Target, an HNH nuclease domain-containing protein from Burkholderiales (possibly one domain of it): MERGSGWMAKRERVALRHGYRCAACDRVLMPGAWECDHIVPREQGGSNAESNLQPLCKDPCHREKSAREAHQRAKG

Starting binder, a nanobody: QVQLVESGGGLVQAGGSLRLSCAASGFTFSSKVMYWYRQAPGKEREWVAAIYRPGDSTEYADSVKGRFTISRDNAKNTVYLQMNSLKPEDTAVYYCYVMSLDSYWGQGTQVTVSA

Predicted complex (target, then binder):
């Protein structure tokens, strides 16, 4: 469960800014089926501000992006 | 092949102006949110401005509000950043960004503002 109303409001504002569509595939965001994604990842100093967040559908867009990032970290 | 190419950077005195361009190809430009980020030496890459879909609404970092304007020309597949009243703290490499199935960044354009 997300903490407090501040987290929920930020999440909703991110979706609103993107017209309630996935930033990657442009599909409509369905309740419970999308996540906020950091444009600049936290491990690279990216902020939690909504300006650095974009909505991605969980499947496949967020899952595939997360897999690409994990693969990149495993190289080395 | 998604490509983003920034241009328009250079050396300018404080108080001056520059217009940056980001030429885009390889995706449906008019359907995408476009961003400008910047990175100063020794600092993390930070968000500067965005132009969203729907309605091409714009948002700016507090540090640049009133001085910078993001815009787009869908016929030219180009996003712009008009930078006015430049300050030395605006010195950075400026990058454009798009999400099109994956994240894409341009190579960046250097902006240097002298006192």
């Amino acid at each position: 469960m997300e903490r407090g109303s501040g987290w929920m409001a930020k999440r909703e504002r991110v979706a609103l800014r993107h017209g309630y569509r996935c930033a990657a595939c442009d599909r409509v965001l369905m309740p419970g089926a999308w996540e906020c994604d950091h444009i600049v990842p936290r491990e690279q100093g990216g902020s939690n501000a909504e300006s650095n967040l974009q909505p991605l559908c969980k499947d496949p867009c967020h899952r595939e992006k997360s897999a690409r990032e994990a693969h990149q970290r495993a190289k080395g | 092949q998604v490509q983003l190419v920034e241009s328009g950077g250079g050396l300018v005195q404080a108080g001056g102006s520059l217009r940056l361009s980001c030429a885009a190809s390889g995706f449906t430009f008019s359907s995408k949110v476009m961003y400008w980020y910047r990175q100063a030496p020794g600092k993390e890459r930070e968000w500067v401005a965005a132009i969203y879909r729907p309605g091409d609404s714009t948002e700016y970092a507090d540090s640049v509000k009133g001085r910078f304007t993001i815009s787009r020309d869908n016929a030219k597949n180009t996003v712009y950043l008009q930078m006015n009243s430049l300050k030395p703290e605006d010195t950075a490499v400026y990058y454009c960004y798009v999400m099109s199935l994956d994240s894409y960044w341009g190579q960046g354009t250097q902006v240097t503002v002298s006192a």

The site includes target R17, H18, K65 and R68 in helices, L53, Q54 and L56 in strands, and loop residues around A23–C25, I39–G45 and S51–N52. The nanobody meets it with its three CDR loops and part of its framework. Numbering runs sequentially along each chain, without an antibody scheme. However plausible they seem, all structures and binding effects here are computed, not measured.

Each variant is compared with the parent sequence, the best design so far. Edits always name binder residues.

Is this binder improved by Y35→L, Y52→M and M99→V?

Result: It appears not; predicted binding worsens sharply. In the parent, Y35 hydrogen-bonds to target H18 and touches I39, Y52 lies against target R17 and H18, and M99 reaches target A23, A24, Q54, L56 and K65. The variant has no reliable pose. Losing aromatic rings and methionine's reach may all contribute.

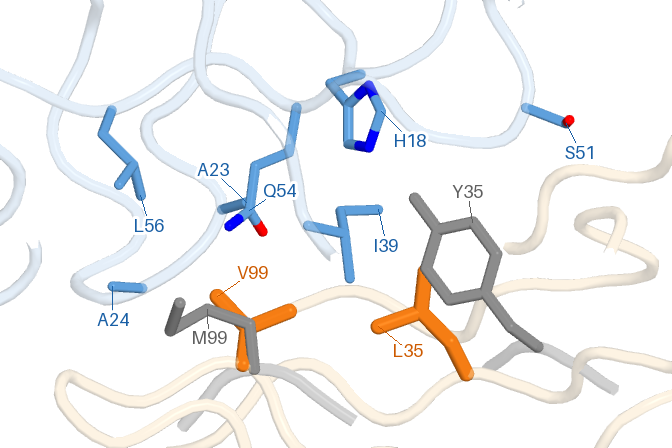
M99→V and Y35→L near target H18, A24, I39 and L56, with old side chains gray, new ones orange and target residues blue. The close-ups each come from a single predicted structure, whose polar contacts are dashed; the description keeps to bonds found in a majority of the models.

Is the interaction with the target likely to be reinforced by K32→F, Y35→W and Y97→I?

Result: No, it is likely undermined severely. K32 in CDR1 hydrogen-bonds to the target backbone at A23 and A24, and Y97 in CDR3 to target Q54. Neither replacement can do that, and tryptophan may crowd the space beside target I39. With no dependable pose, these remain inferences.

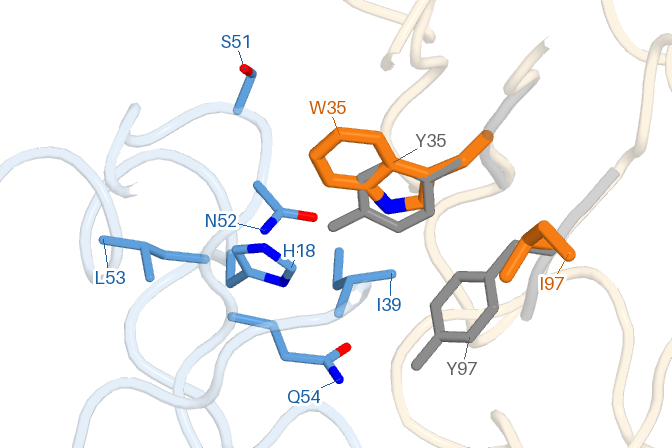
Y35→W and Y97→I, laid onto the parent's pose, near target H18, I39 and Q54.

Does E59→H weaken or strengthen this binder's grip on the target?

Result: It weakens the predicted grip greatly. E59 in CDR2 forms a salt bridge with target R17, and this edit alone leaves the binder's placement uncertain. Histidine lacks the negative charge that the arginine seems to need.

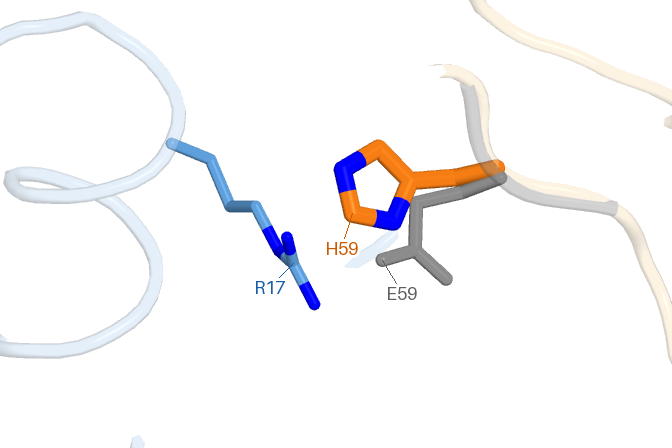
E59→H, laid onto the parent's pose, beside target R17.

Is this binder improved by Y35→I, S57→E and L101→Q?

Result: It appears not; predicted binding falls steeply, with no trustworthy pose. Isoleucine cannot supply Y35's hydrogen bond to target H18, and glutamine puts a polar group where L101 rests on target C25. S57 has no lasting target contact to lose. The effects cannot be separated.

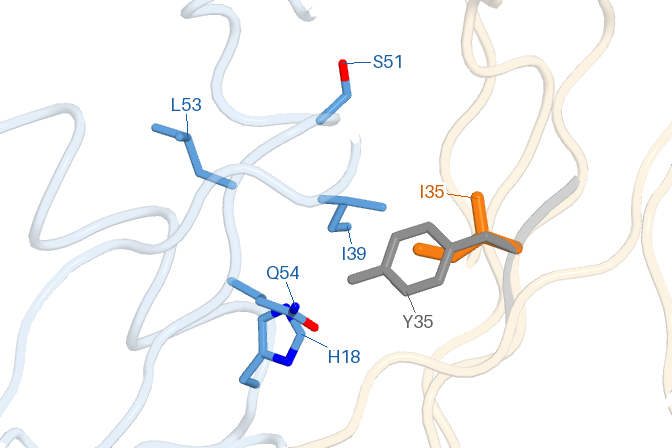
Y35→I, laid onto the parent's pose, near target H18, I39 and Q54.

Is the interaction likely to be reinforced by Y52→R?

Result: No, it is likely undermined badly. The CDR2 tyrosine lies against target R17 and H18, and the variant has no convincing pose. Arginine removes the ring and brings positive charge toward R17, either of which could explain the loss.

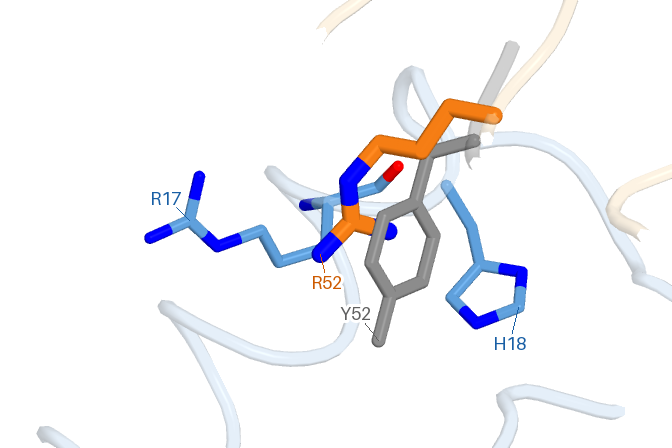
Y52→R, laid onto the parent's pose, beside target R17 and H18.

Do E59→D, M99→F and L101→W weaken or strengthen the grip?

Result: They weaken it greatly in the prediction, and the pose becomes unreliable. Aspartate keeps the charge facing target R17. The CDR3 edits, however, put large rigid rings where M99 and L101 fit around target A24, C25 and L56, so crowding is plausible.

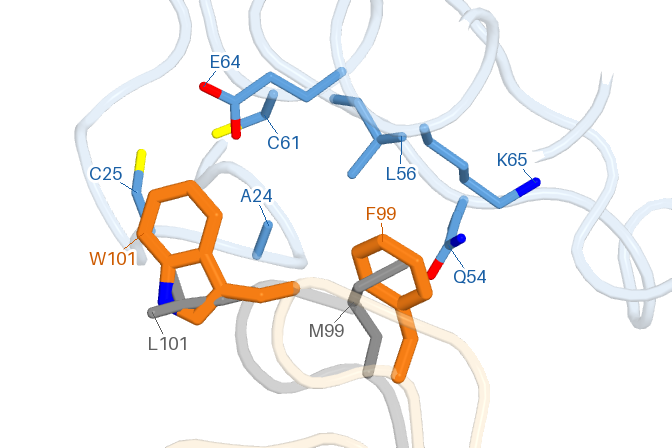
M99→F and L101→W near target A24, C25, L56 and K65.

Is this binder improved by V33→S, E59→D and L101→F?

Result: It appears so; predicted binding improves. D59 keeps the salt bridge with target R17. S33 only grazes target H18, where valine packed, but binder P54 now rests on that histidine. F101 retains leucine's backbone hydrogen bond to target R68 while losing its contacts with A24 and C25. The contacts do not single out a cause. This variant becomes the parent sequence.

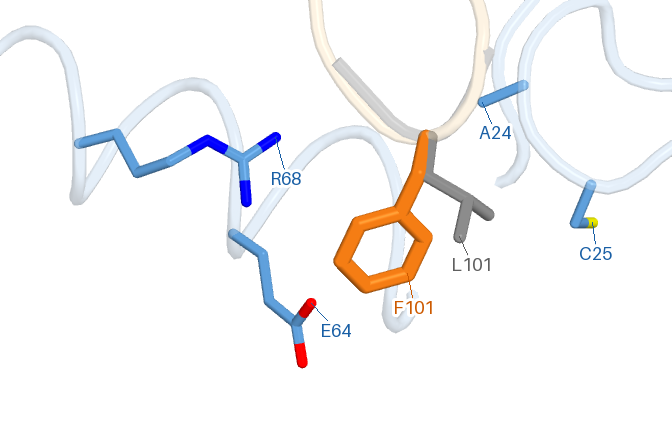
L101→F near target A24, C25 and R68.

Is the interaction likely to be reinforced by S33→N, P54→Y and D102→T?

Result: No, it is likely undermined substantially. N33 gains a hydrogen bond to target H18, and Y54 covers target H18 and G19 as proline did. But T102 reduces a salt bridge with target R68 to a hydrogen bond. Binder K32, Y52 and F101 also lose contacts with target A23, H18 and R68, respectively, suggesting that the loops shift at a cost.

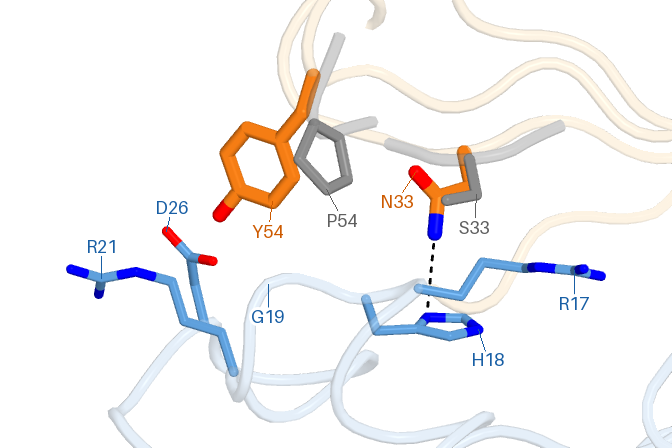
P54→Y and S33→N near target R17, H18 and G19.

Do D59→Y, Y97→D and F101→I weaken or strengthen the grip?

Result: They weaken the modelled grip greatly, leaving no credible pose. Tyrosine cannot replace D59's salt bridge with target R17, and D97 puts a charge where a ring met hydrophobic target I39. F101 bonds through its backbone, so isoleucine's effect is harder to judge.

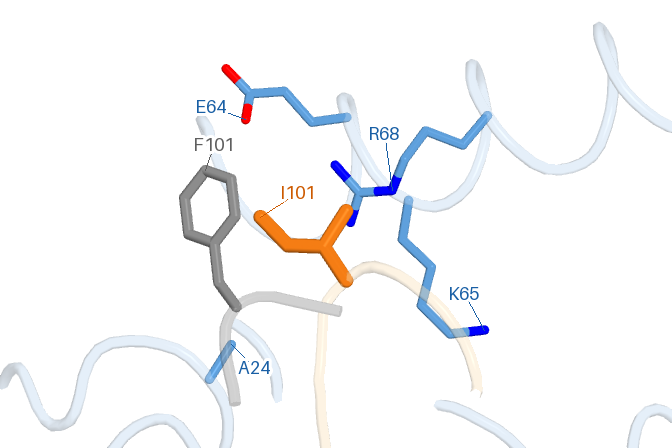
F101→I, laid onto the parent's pose, near target A24, K65 and R68.

Is this binder improved by S103→E?

Result: It appears not; predicted binding worsens. This CDR3 serine only brushes target K65. Glutamate forms a salt bridge with that lysine, and binder E44 gains contact with target Q44. However, E103 also approaches negatively charged target E69, and F101 loses its bond to target R68. In this setting, those costs seem to outweigh the gains.

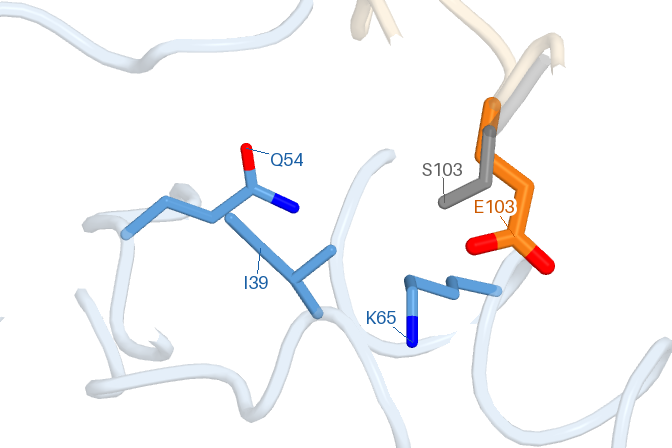
S103→E with target I39, Q54 and K65.

Is the interaction likely to be reinforced by Y97→F?

Result: No, it is likely undermined. The ring still rests on target I39, but the hydrogen bond to target Q54 disappears. Since only a hydroxyl is removed, that bond probably contributes to predicted binding.

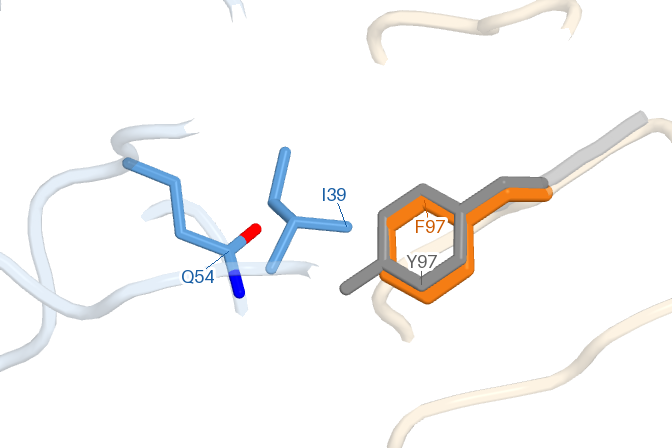
Y97→F beside target I39 and Q54.

Does R53→H weaken or strengthen the grip?

Result: It strengthens the predicted grip. R53 in CDR2 makes no persistent target contact, whereas histidine hydrogen-bonds to target D26. The shorter, less flexible side chain may place its donor better. This variant becomes the parent sequence.

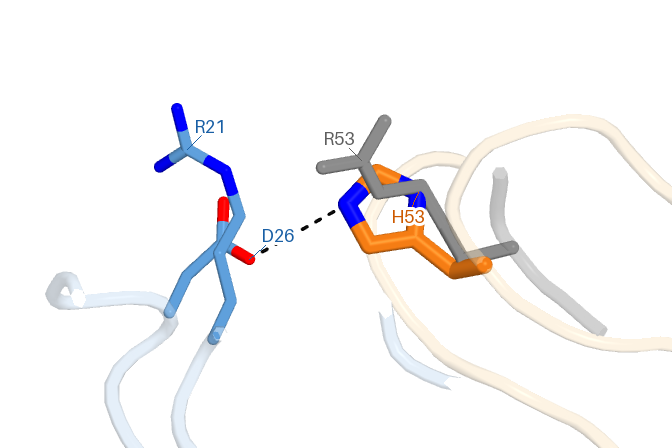
R53→H near target R21 and D26.

Is this binder improved by P54→V, D59→T and F101→G?

Result: It appears not; predicted binding worsens sharply. V54 gives up proline's contact with target H18 and G19, and T59 touches target R17 without a salt bridge. G101 keeps the backbone bond to target R68, though it may loosen CDR3. Any of these could contribute.

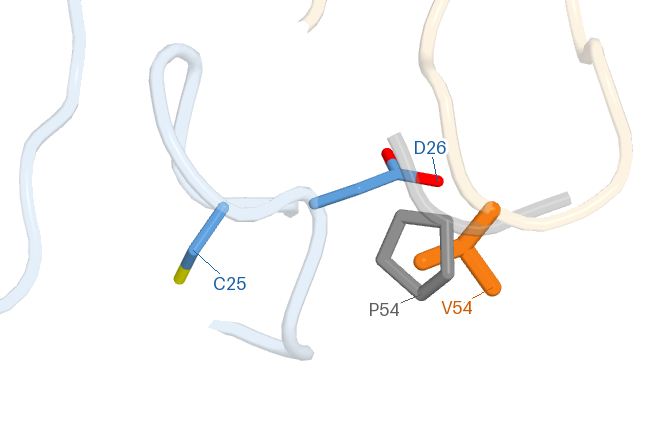
P54→V, with the old binder laid onto the new pose, near target C25 and D26.

Is the interaction likely to be reinforced by S31→N, Y97→L and F101→V?

Result: No, it is likely undermined severely, with no reliable pose. S31 scarcely reaches target D26, and F101 bonds to target R68 through its backbone. Leucine removes both the ring of Y97 and its bond to target Q54, making it a reasonable but unisolated suspect.

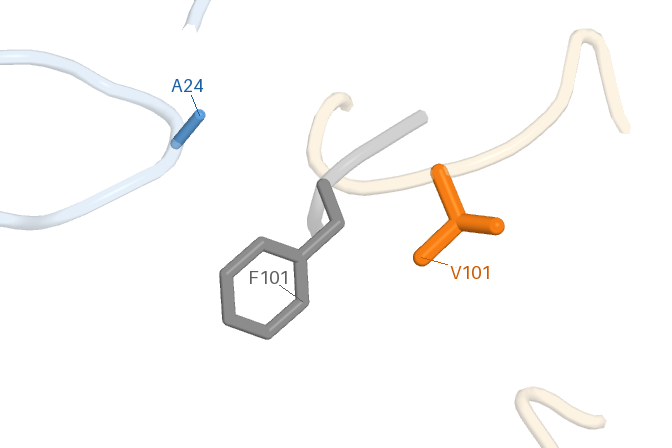
F101→V, laid onto the parent's pose, beside target A24.

Do Y52→L, P54→G and S103→P weaken or strengthen the grip?

Result: They weaken the predicted grip greatly, and placement becomes uncertain. In this parent, Y52 hydrogen-bonds to target R17 and, with P54, packs against target H18. Leucine and glycine probably dismantle that patch, while proline may distort CDR3 near target K65.

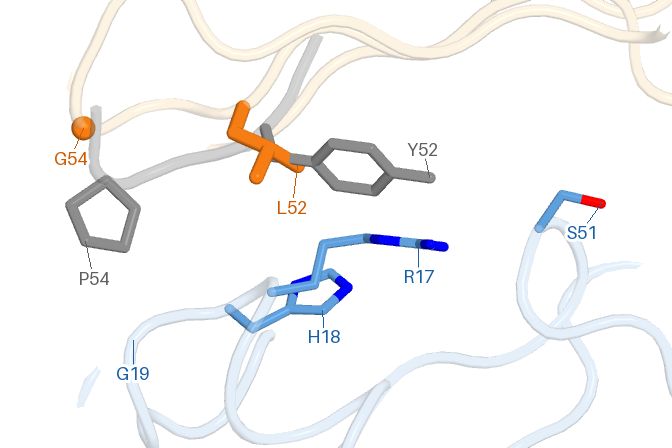
Y52→L and P54→G, laid onto the parent's pose, near target R17, H18 and G19.

Is this binder improved by K32→Y, Y35→I and F101→Y?

Result: It appears not; predicted binding drops heavily, without a dependable pose. Tyrosine may be unable to copy K32's bonds to the target backbone at A23 and A24, and isoleucine offers target I39 less surface than Y35. The effect of the added hydroxyl at 101 is unknown.

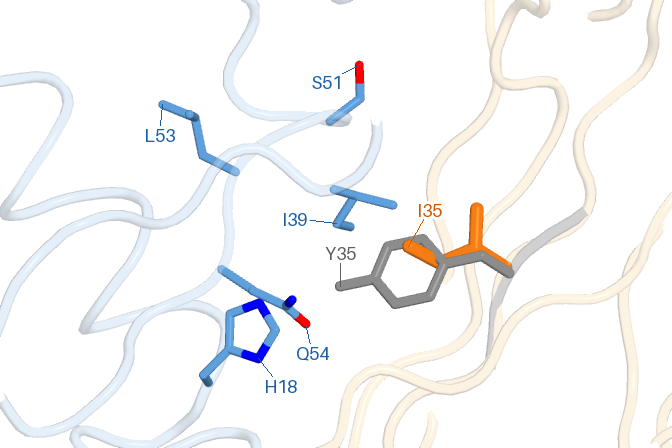
Y35→I, laid onto the parent's pose, near target H18, I39 and Q54.

Is the interaction likely to be reinforced by S31→T, D102→R and S103→E?

Result: Yes, it is likely reinforced. R102 packs against target R68 despite their like charges, while E103 takes over the salt bridge to R68 and rests on target K65. F101 trades its bond to R68 for a backbone hydrogen bond with target A24 and packing on C25. T31 has no stable contact, and H53 loses its bond to target D26. Since S103→E alone lowered predicted binding, its value seems to depend on context, perhaps on removing the neighbouring negative charge. This variant becomes the parent sequence.

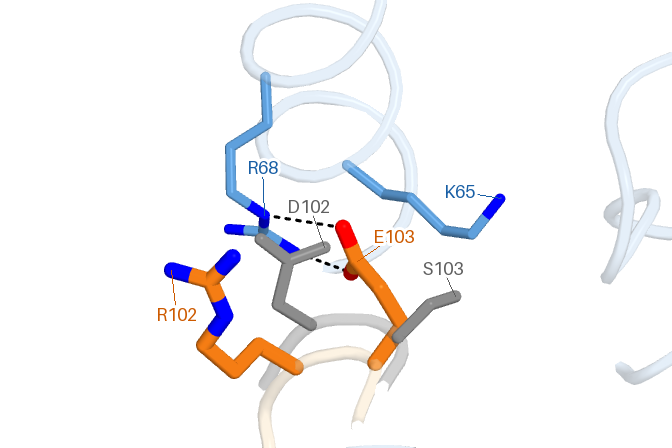
D102→R and S103→E beside target K65 and R68.

Do Y35→G, Y52→D and F101→R weaken or strengthen the grip?

Result: They weaken the computed grip greatly, leaving no convincing pose. The edits strip away the rings that meet target I39, H18 and C25, respectively. Aspartate could attract target R17, but that evidently does not compensate.

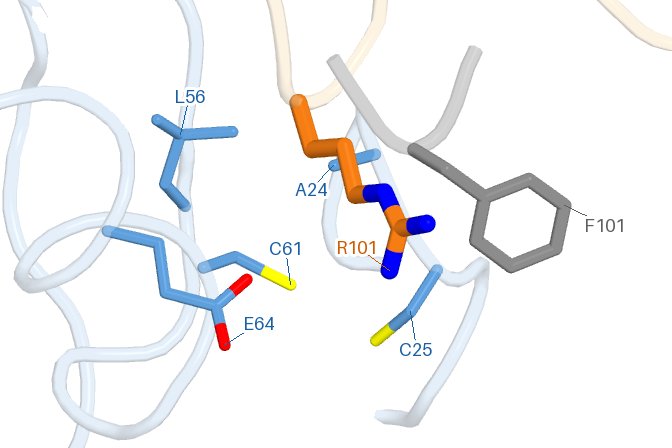
F101→R, laid onto the parent's pose, near target A24, C25 and L56.

The best design carries S31→T, V33→S, R53→H, E59→D, L101→F, D102→R and S103→E. Its modelled interface is confident, and its predicted binding is far better than the starting binder's.

Final sequence: QVQLVESGGGLVQAGGSLRLSCAASGFTFSTKSMYWYRQAPGKEREWVAAIYHPGDSTDYADSVKGRFTISRDNAKNTVYLQMNSLKPEDTAVYYCYVMSFREYWGQGTQVTVSA

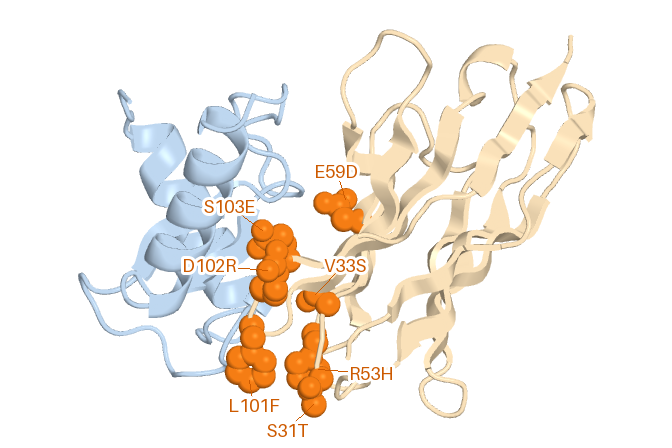
The whole final complex, with the target pale blue, the binder pale orange and side chains that differ from the start as orange spheres.

The predictions favor an acid at binder position 59 facing target R17, with Y52 and P54 covering target H18. Around target I39, they favor tyrosines at 35 and 97, the latter keeping its hydroxyl for target Q54. Framework Y37 and W105 complete that patch but are never varied. Near target A23–C25, the favored designs keep a hydrogen-bonding lysine at 32, a flexible methionine at 99 and phenylalanine at 101, though none is tested alone. Histidine is preferred to arginine at 53, even though its bond to target D26 does not persist.

Target R68 appears to want an acidic partner, supplied by D102 or by E103 alongside R102. The predictions argue against acids at both 102 and 103, positive charge at 52, neutral residues at 59, and replacing the interface tyrosines.